Reshaping a minibinder against 4-hydroxybenzoyl CoA thioesterase

The target was 4-hydroxybenzoyl CoA thioesterase from Pseudomonadota: MHKLYEVRIAWGDCDPAGIVFYPNYFAWFNAATDTLFARAGLSLEEAMARHGILGWPMVDAHASFRMSSRFGEILRIESHLHAFRHSSFEVHHRACKADGTLAVEARDIRVWAAGEAGRLRGQRVPDEVRELFVRGRDEGSKQA

The starting design was a 63-residue minibinder: MADYASLSFGGRAHVEAERRDGTVTIRVRMFYDDDNPSDDDDQFGRLFAALEEFYREVDLVRF

A model of the two together, with the target as the first chain:
């Protein structure tokens, strides 16, 4: 279903107390989403080339921070596609410590965005893209 | 001490946070209309900037 996106927390990811600077979680969820799609057979680069989008920018995010994480720790982020809407989609994330403890739980909404630089517009997510995440479909659809 | 905070950034982004029972919940939203979205080309950059400013202005969410 999804790829584990792994982060080793570097000094530069943290505030002066050595605790993750929380906006970085949203950057990691962004990277985790790209990984999820790539593993399903549609990298962002491929989506841009095949479907003419400029990206899938995040427009809404909701995160619950249950525990801090510190320099030197490893976070394992599991992500899955929760739902497609007309021109948007929702991804859910669970960031767990190495011992399995849930540190952060999040969901974000992203737009299937086309147009030009400086002027993005949402477009309907193509059926072909929706089919990548249908139960029972192989992740290697781009290979066929 | 404070259990809730929110800030709006130029009418384009809204960040709010709540602390309850040792958990901090943060929500960030950019204004977006599915029927007629008029976003610029750096939506994530604007979202990240809003989160960064919220971090600097609001002590509630340090953890």
């Amino acid at each position: 279903m999804h790829k584990l996106y792994e982060v080793r927390i570097a000094w530069g990811d943290c505030d002066p107390a050595g605790i993750v600077f929380y906006p970085n979680y949203f950057a990691w969820f962004n990277a985790a989403t790209d990984t999820l799609f790539a593993r399903a057979g549609l990298s962002l680069e491929e989506a841009m080339a095949r479907h003419g989008i400029l990206g899938w920018p995040m427009v809404d995010a909701h995160a619950s921070f249950r525990m801090s994480s510190r320099f030197g720790e490893i976070l394992r982020i599991e992500s899955h596609l929760h739902a497609f809407r007309h021109s948007s989609f929702e991804v859910h994330h669970r960031a767990c410590k190495a011992d399995g403890t849930l540190a952060v739980e999040a969901r974000d909404i992203r737009v299937w965005a086309a147009g030009e630089a400086g002027r993005l517009r949402g477009q309907r997510v193509p059926d072909e893209v929706r089919e990548l995440f249908v139960r029972g479909r192989d992740e290697g659809s781009k290979q066929a | 001490m404070a259990d809730y905070a929110s800030l709006s950034f130029g009418g384009r982004a809204h960040v709010e946070a709540e602390r309850r029972d040792g958990t901090v919940t943060i929500r960030v939203r950019m204004f977006y209309d599915d029927d007629n979205p008029s976003d610029d080309d750096d939506q994530f950059g604007r979202l990240f900037a809003a989160l960064e400013e919220f971090y600097r202005e609001v002590d509630l969410v340090r953890f």

The binder's third strand paired with the target strand running from Val59 to Phe65, while its helix lay against a largely aromatic patch around target Phe21, Tyr22 and Phe26. Nothing here was measured experimentally; all structures and binding effects are computational predictions.

The first mutant combined F44M, L47H, F48Y and F63M, and was predicted to bind far worse than the start. Binder Leu47, Phe48 and Phe63 had rested on target Met58, Ala27 and the Tyr22/Phe65 pair, respectively. Adding polar groups there may have been costly, but the mutant had no reliable pose to inspect.

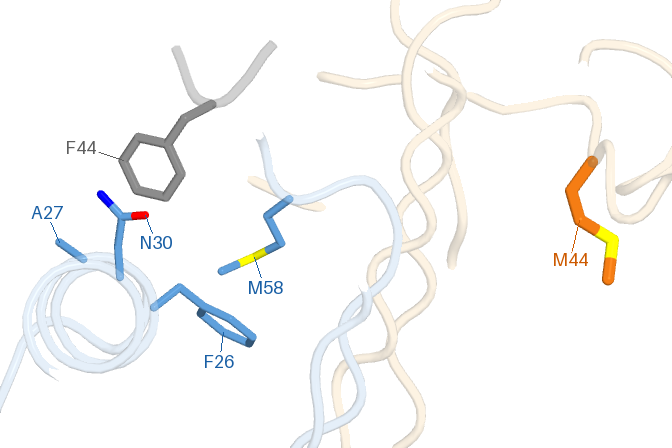
F44M, laid onto the earlier pose, with the old side chain gray, the new one orange and target Phe26, Ala27, Asn30 and Met58 blue. These views use one predicted model apiece and draw its polar contacts as dashes; only those that persist from model to model count as bonds in the text.

With S38L, D41R, L47V and Y55W, predicted affinity stayed about level. In the binder's helix, Trp55 still covered target Phe21 and Tyr22, though without the tyrosine's backbone hydrogen bond. Binder Leu38 reached target Pro57 and Leu120, while Val47 drew back from target Met58, so gains and losses may have cancelled.

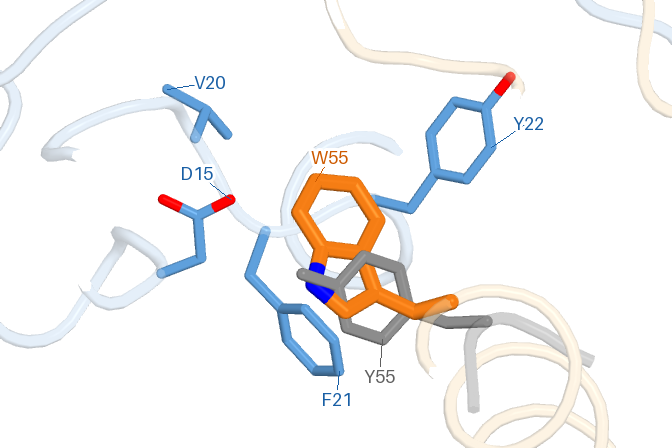
Y55W with target Asp15, Phe21 and Tyr22.

Y55K alone was predicted to be damaging. The lysine kept the backbone hydrogen bond to target Tyr22 and lay against Phe21 and Pro23, but no longer packed on Tyr22. A flexible, charged side chain was probably a poor cover for these rings.

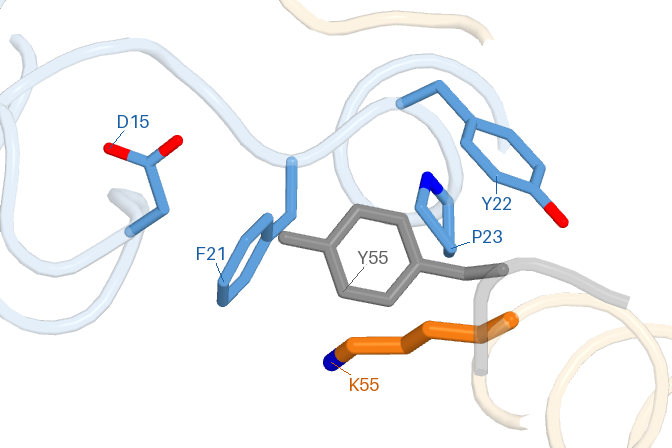
Y55K with target Phe21, Tyr22 and Pro23.

Predicted affinity fell with V24T, in the binder's pairing strand. Val24 had bonded to target Phe65 through its backbone, and the mutant could not be placed with confidence. Threonine can make the same bond, so the contacts did not explain the loss.

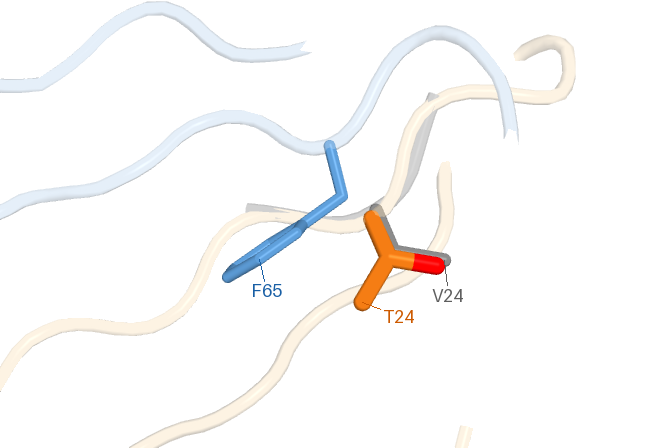
V24T beside target Phe65.

A mutant carrying V28L, Y32K, N36D and Y55H was predicted to bind more weakly. Binder Leu28 kept its backbone bond to target Ala61 but lost the packing there, and Lys32 gave up the tyrosine's contacts with target Val59, Ser87 and Val111. Binder His55 stayed on target Phe21 and Tyr22. Lost packing was a plausible cause, though no replacement was isolated.

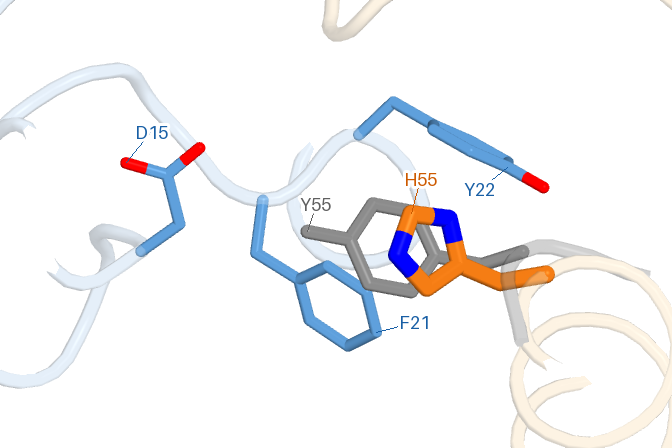
Y55H with target Asp15, Phe21 and Tyr22.

Y55V was predicted to be tolerated, with no clear gain to carry forward. Valine packed on target Phe21, Tyr22 and Pro23 without the former backbone bond. Set beside the lysine result, this suggested that nonpolar contact mattered more here than a ring or that bond.

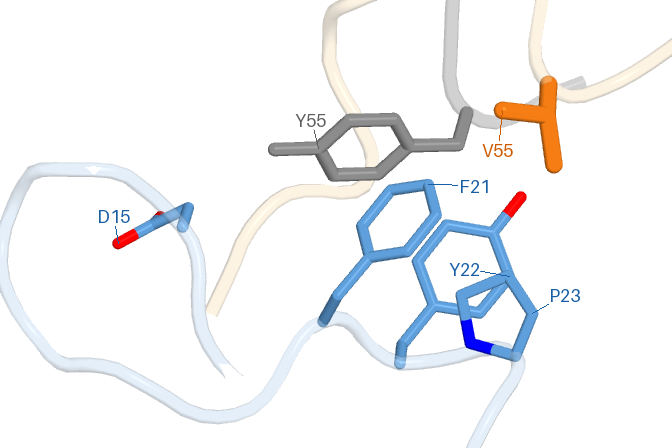
Y55V with target Phe21, Tyr22 and Pro23.

For V24I, Y32P, D39L and D41P together, the predicted effect was strongly negative. No dependable pose emerged. Binder Tyr32 had packed on target Val59 and Val111, whereas both aspartates had only grazed the target near Leu120. Prolines in the binder's loop and early helix may have distorted its backbone.

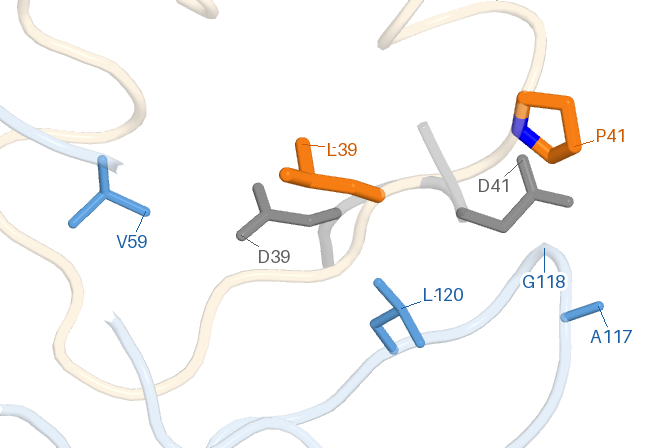
D39L and D41P near target Val59, Gly118 and Leu120.

P37I, in the loop before the binder's helix, was predicted to bind far more tightly and became the best design so far. Pro37 had touched target Gly122, yet Ile37 made no lasting contact. Instead the pose shifted: binder Val28 gained packing on target Phe26 and Met58, and binder Tyr32 traded target Val111 for Pro57. Removing proline's backbone constraint may have let the binder settle differently.

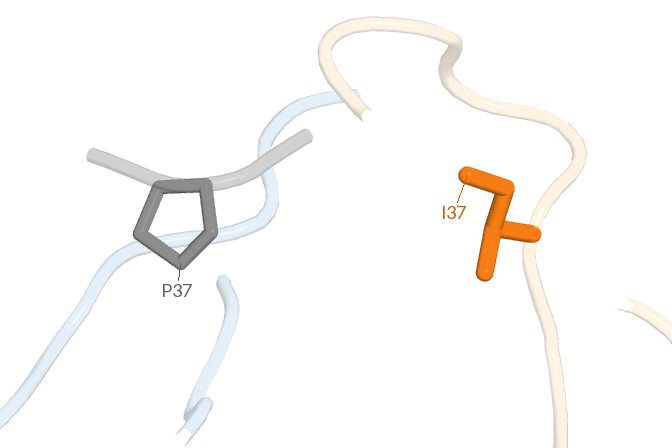
P37I, with the old binder laid onto the new pose and no target residue near enough to draw.

Adding D33L, D40K, L47V and E52R to that design left predicted affinity essentially unchanged. Binder Asp40 had sat near the like-charged target Asp34, and Lys40 instead formed a salt bridge with target Glu45. Binder Val47 and Arg52 still touched target Met58 and Phe21, respectively. The apparently better charge pairing brought no net benefit in this combination.

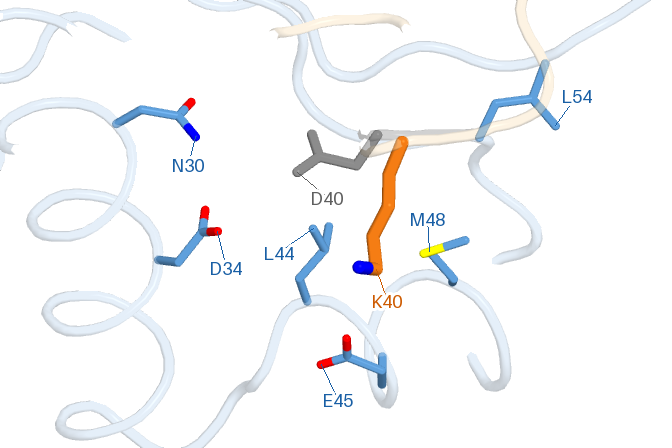
D40K with target Asp34, Leu44 and Glu45.

The combination of I26V, F44W, L47M and V61R was predicted to bind worse than the P37I design. Binder Val26 and Arg61 both lost their predecessors' packing on target Tyr22, while Trp44 and Met47 preserved the helix contacts at their positions. Uncovering Tyr22 was one likely cost.

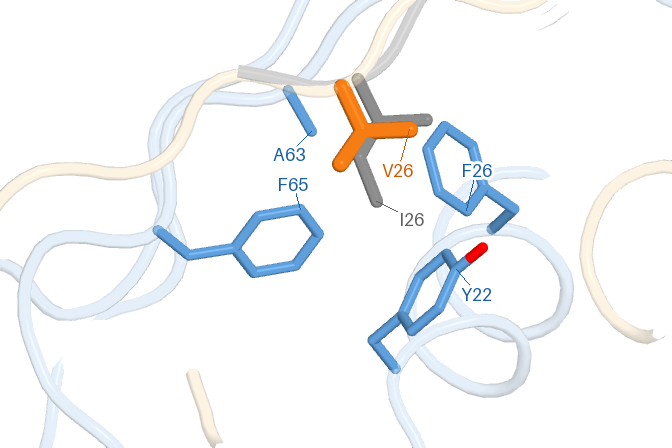
I26V with target Tyr22, Ala63 and Phe65.

Predicted affinity dropped steeply with T25Q, I26T, Y32V and V61A. Binder Gln25 added a hydrogen bond to target His62, but Thr26 put a hydroxyl against target Tyr22 and Phe65. Binder Val32 also lacked the tyrosine's packing on target Pro57, Val59 and Leu120 and its bond to the Met58 backbone. Either of these two changes could have outweighed the new bond.

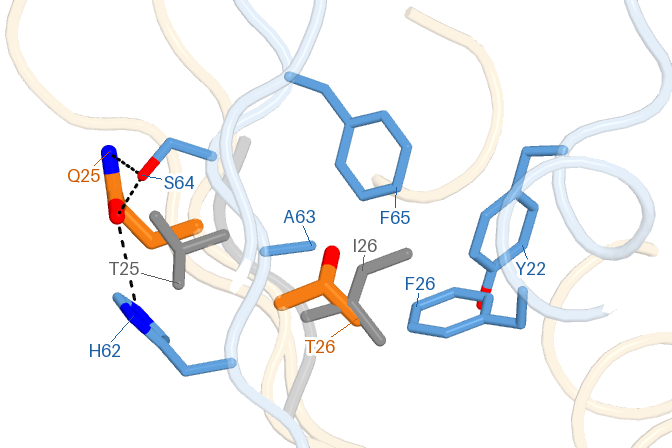
I26T and T25Q with target Tyr22, His62, Ser64 and Phe65.

G22A, D40E, E52V and Y55L were together predicted to be severely damaging. Binder Glu52 and Tyr55 had both leaned on target Phe21, and Gly22 lay in the turn before the pairing strand. Alanine may have strained that turn, but with the pose uncertain, the cause stayed open.

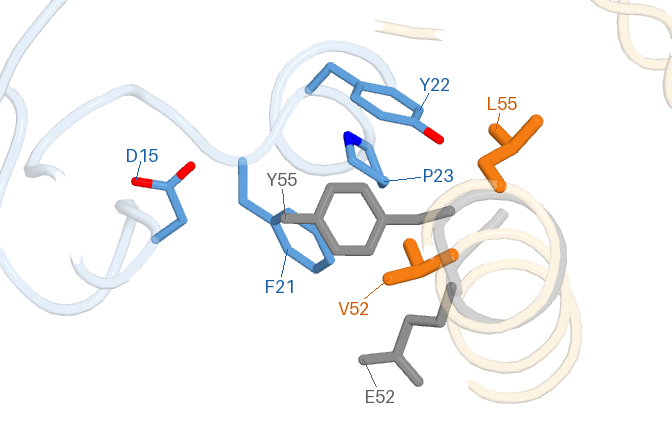
Y55L and E52V with target Phe21, Tyr22 and Pro23.

The mutant with T23I, V24I, N36D and L47M was predicted to bind much more weakly. Binder Ile23 and Ile24 actually added packing on target Arg66 and Phe65, respectively, and Met47 stayed on target Met58. Binder Gln43 left target Pro57, which hardly explained so large a fall.

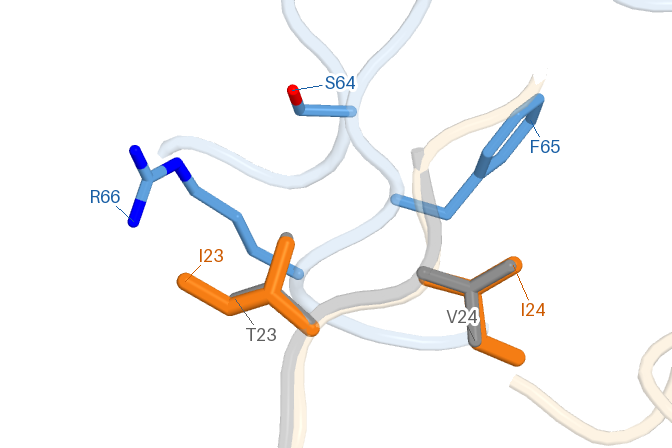
T23I and V24I with target Ser64, Phe65 and Arg66.

With D39T, D40Q, F54M and F63V, predicted affinity rose, and this mutant became the best design so far. Neutral binder Gln40 packed on target Leu44 and Gly55 without the like-charge clash, and Val63 kept the phenylalanine's hold on target Tyr22 and Phe65. Binder Thr39 and Met54 had little contact. Elsewhere, binder Ile37 gained a backbone bond to target Gly118, and binder Tyr55 bonded to target Asp15. No single replacement could be credited.

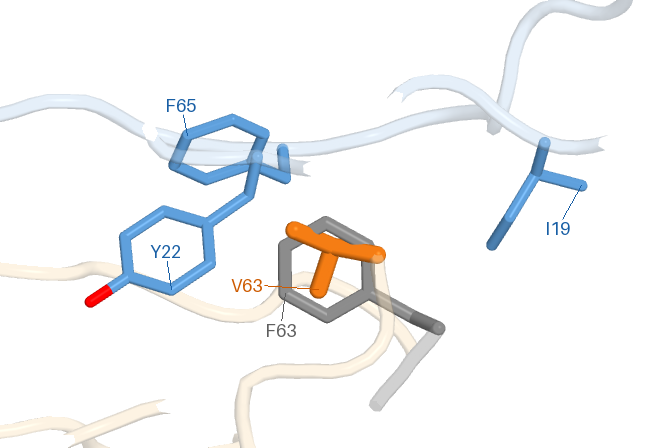
F63V with target Ile19, Tyr22 and Phe65.

R27E, made on this new design, had a large negative predicted effect. Arg27, in the binder's pairing strand, had formed a salt bridge with target Asp60. Glutamate still lay on target His62 but lost the bridge, and probably repelled Asp60 as well.

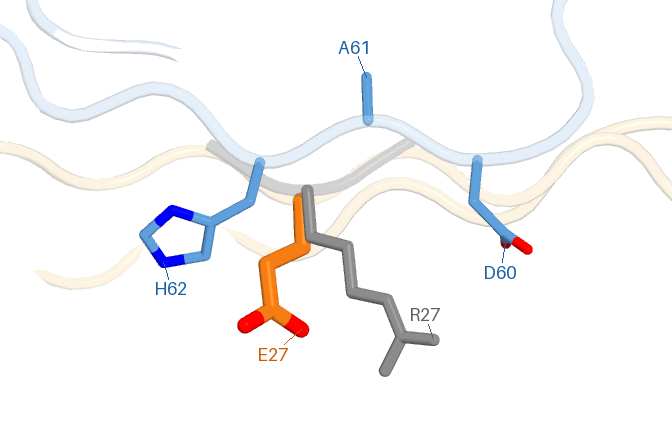
R27E with target Asp60, Ala61 and His62.

A mutant with V28D, R29K, S38P and Q40H was predicted to bind far worse. Binder Asp28 retained the backbone bond to target Ala61 but lost valine's packing on Met58 and Ala61, a nonpolar spot ill suited to a charge. The pose shifted, binder His40 left the target, and new contacts from Lys29 and Pro38 evidently did not compensate.

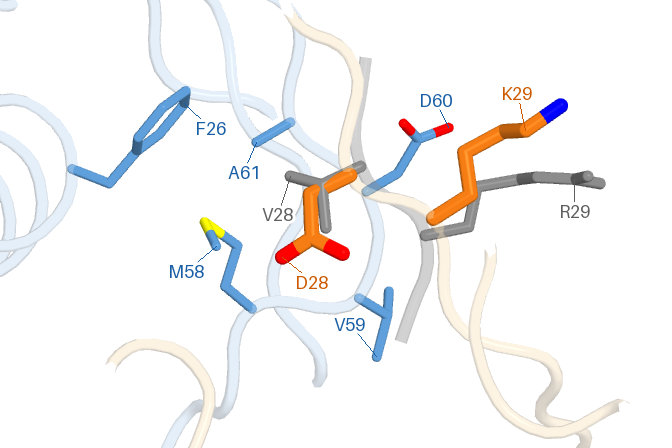
V28D and R29K with target Met58, Asp60 and Ala61.

Combining I37K, Q40K, E52M and M54V sent predicted affinity sharply down. Binder Lys37 lost the backbone bond to target Gly118, Lys40 came off target Leu44 and Gly55, and binder Gln43 let go of target Leu54 and Leu120. Binder positions 52 and 54 changed little in their contacts, pointing tentatively to the loop and the start of the helix.

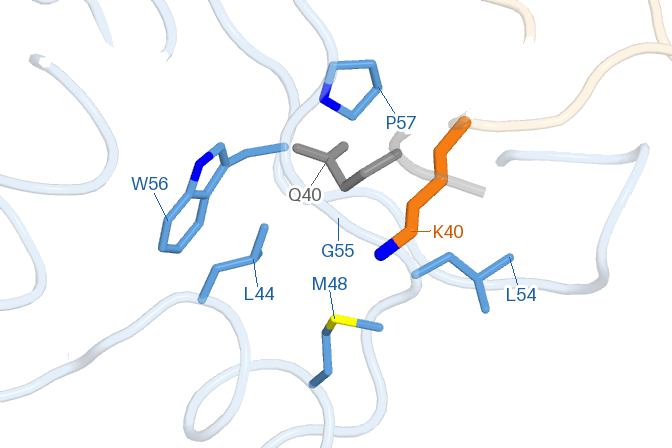
Q40K with target Leu44, Leu54 and Gly55.

F44M on its own was predicted to be roughly neutral and was not kept. Methionine held on to target Ala27 and Asn30 but lost Phe26, suggesting that a ring was dispensable at this helix position. The first mutant's fall may therefore have come from its other replacements, although the background differed.

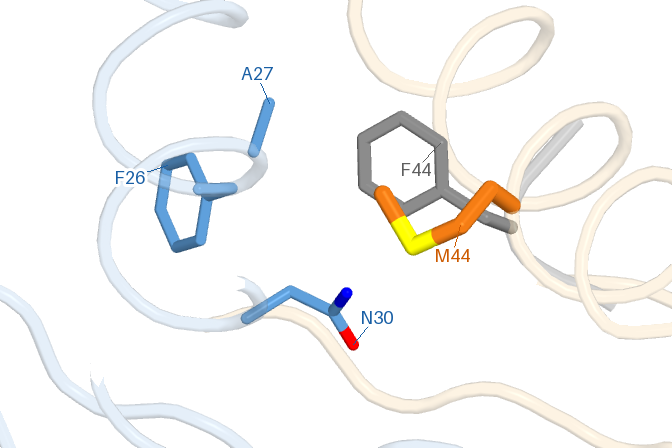
F44M with target Phe26, Ala27 and Asn30.

The best design overall carried P37I, D39T, D40Q, F54M and F63V, and was predicted to bind far better than the start, with a confidently modelled interface: MADYASLSFGGRAHVEAERRDGTVTIRVRMFYDDDNISTQDDQFGRLFAALEEMYREVDLVRV

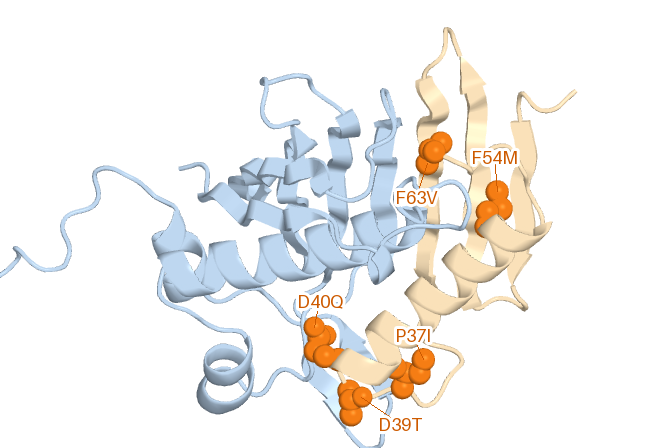
The final complex, with the target pale blue, the binder pale orange and side chains that differ from the start as orange spheres.

For this target, the predictions favored a binder strand whose positions 24, 26, 28 and 30 paired with the backbone of target Phe65, Ala63, Ala61 and Val59. They favored a positive Arg27 opposite target Asp60, valine at 24, and nonpolar Ile26 and Val28, with binder Tyr32 spreading over target Pro57, Val59 and Leu120. The evidence for positions 26, 28 and 32 came only from combined replacements.

On the aromatic patch, the predictions favored hydrophobic cover from binder positions 44, 47, 48, 51, 55, 61 and 63, with room for methionine at 44 and valine at 55. They also preferred isoleucine to proline at binder position 37, and the best design had a neutral glutamine at 40. The clearest things to avoid were an acid at binder position 27, lysine at 55 and threonine at 24, along with, less certainly, new prolines in or just before the helix and polar groups at the nonpolar contacts.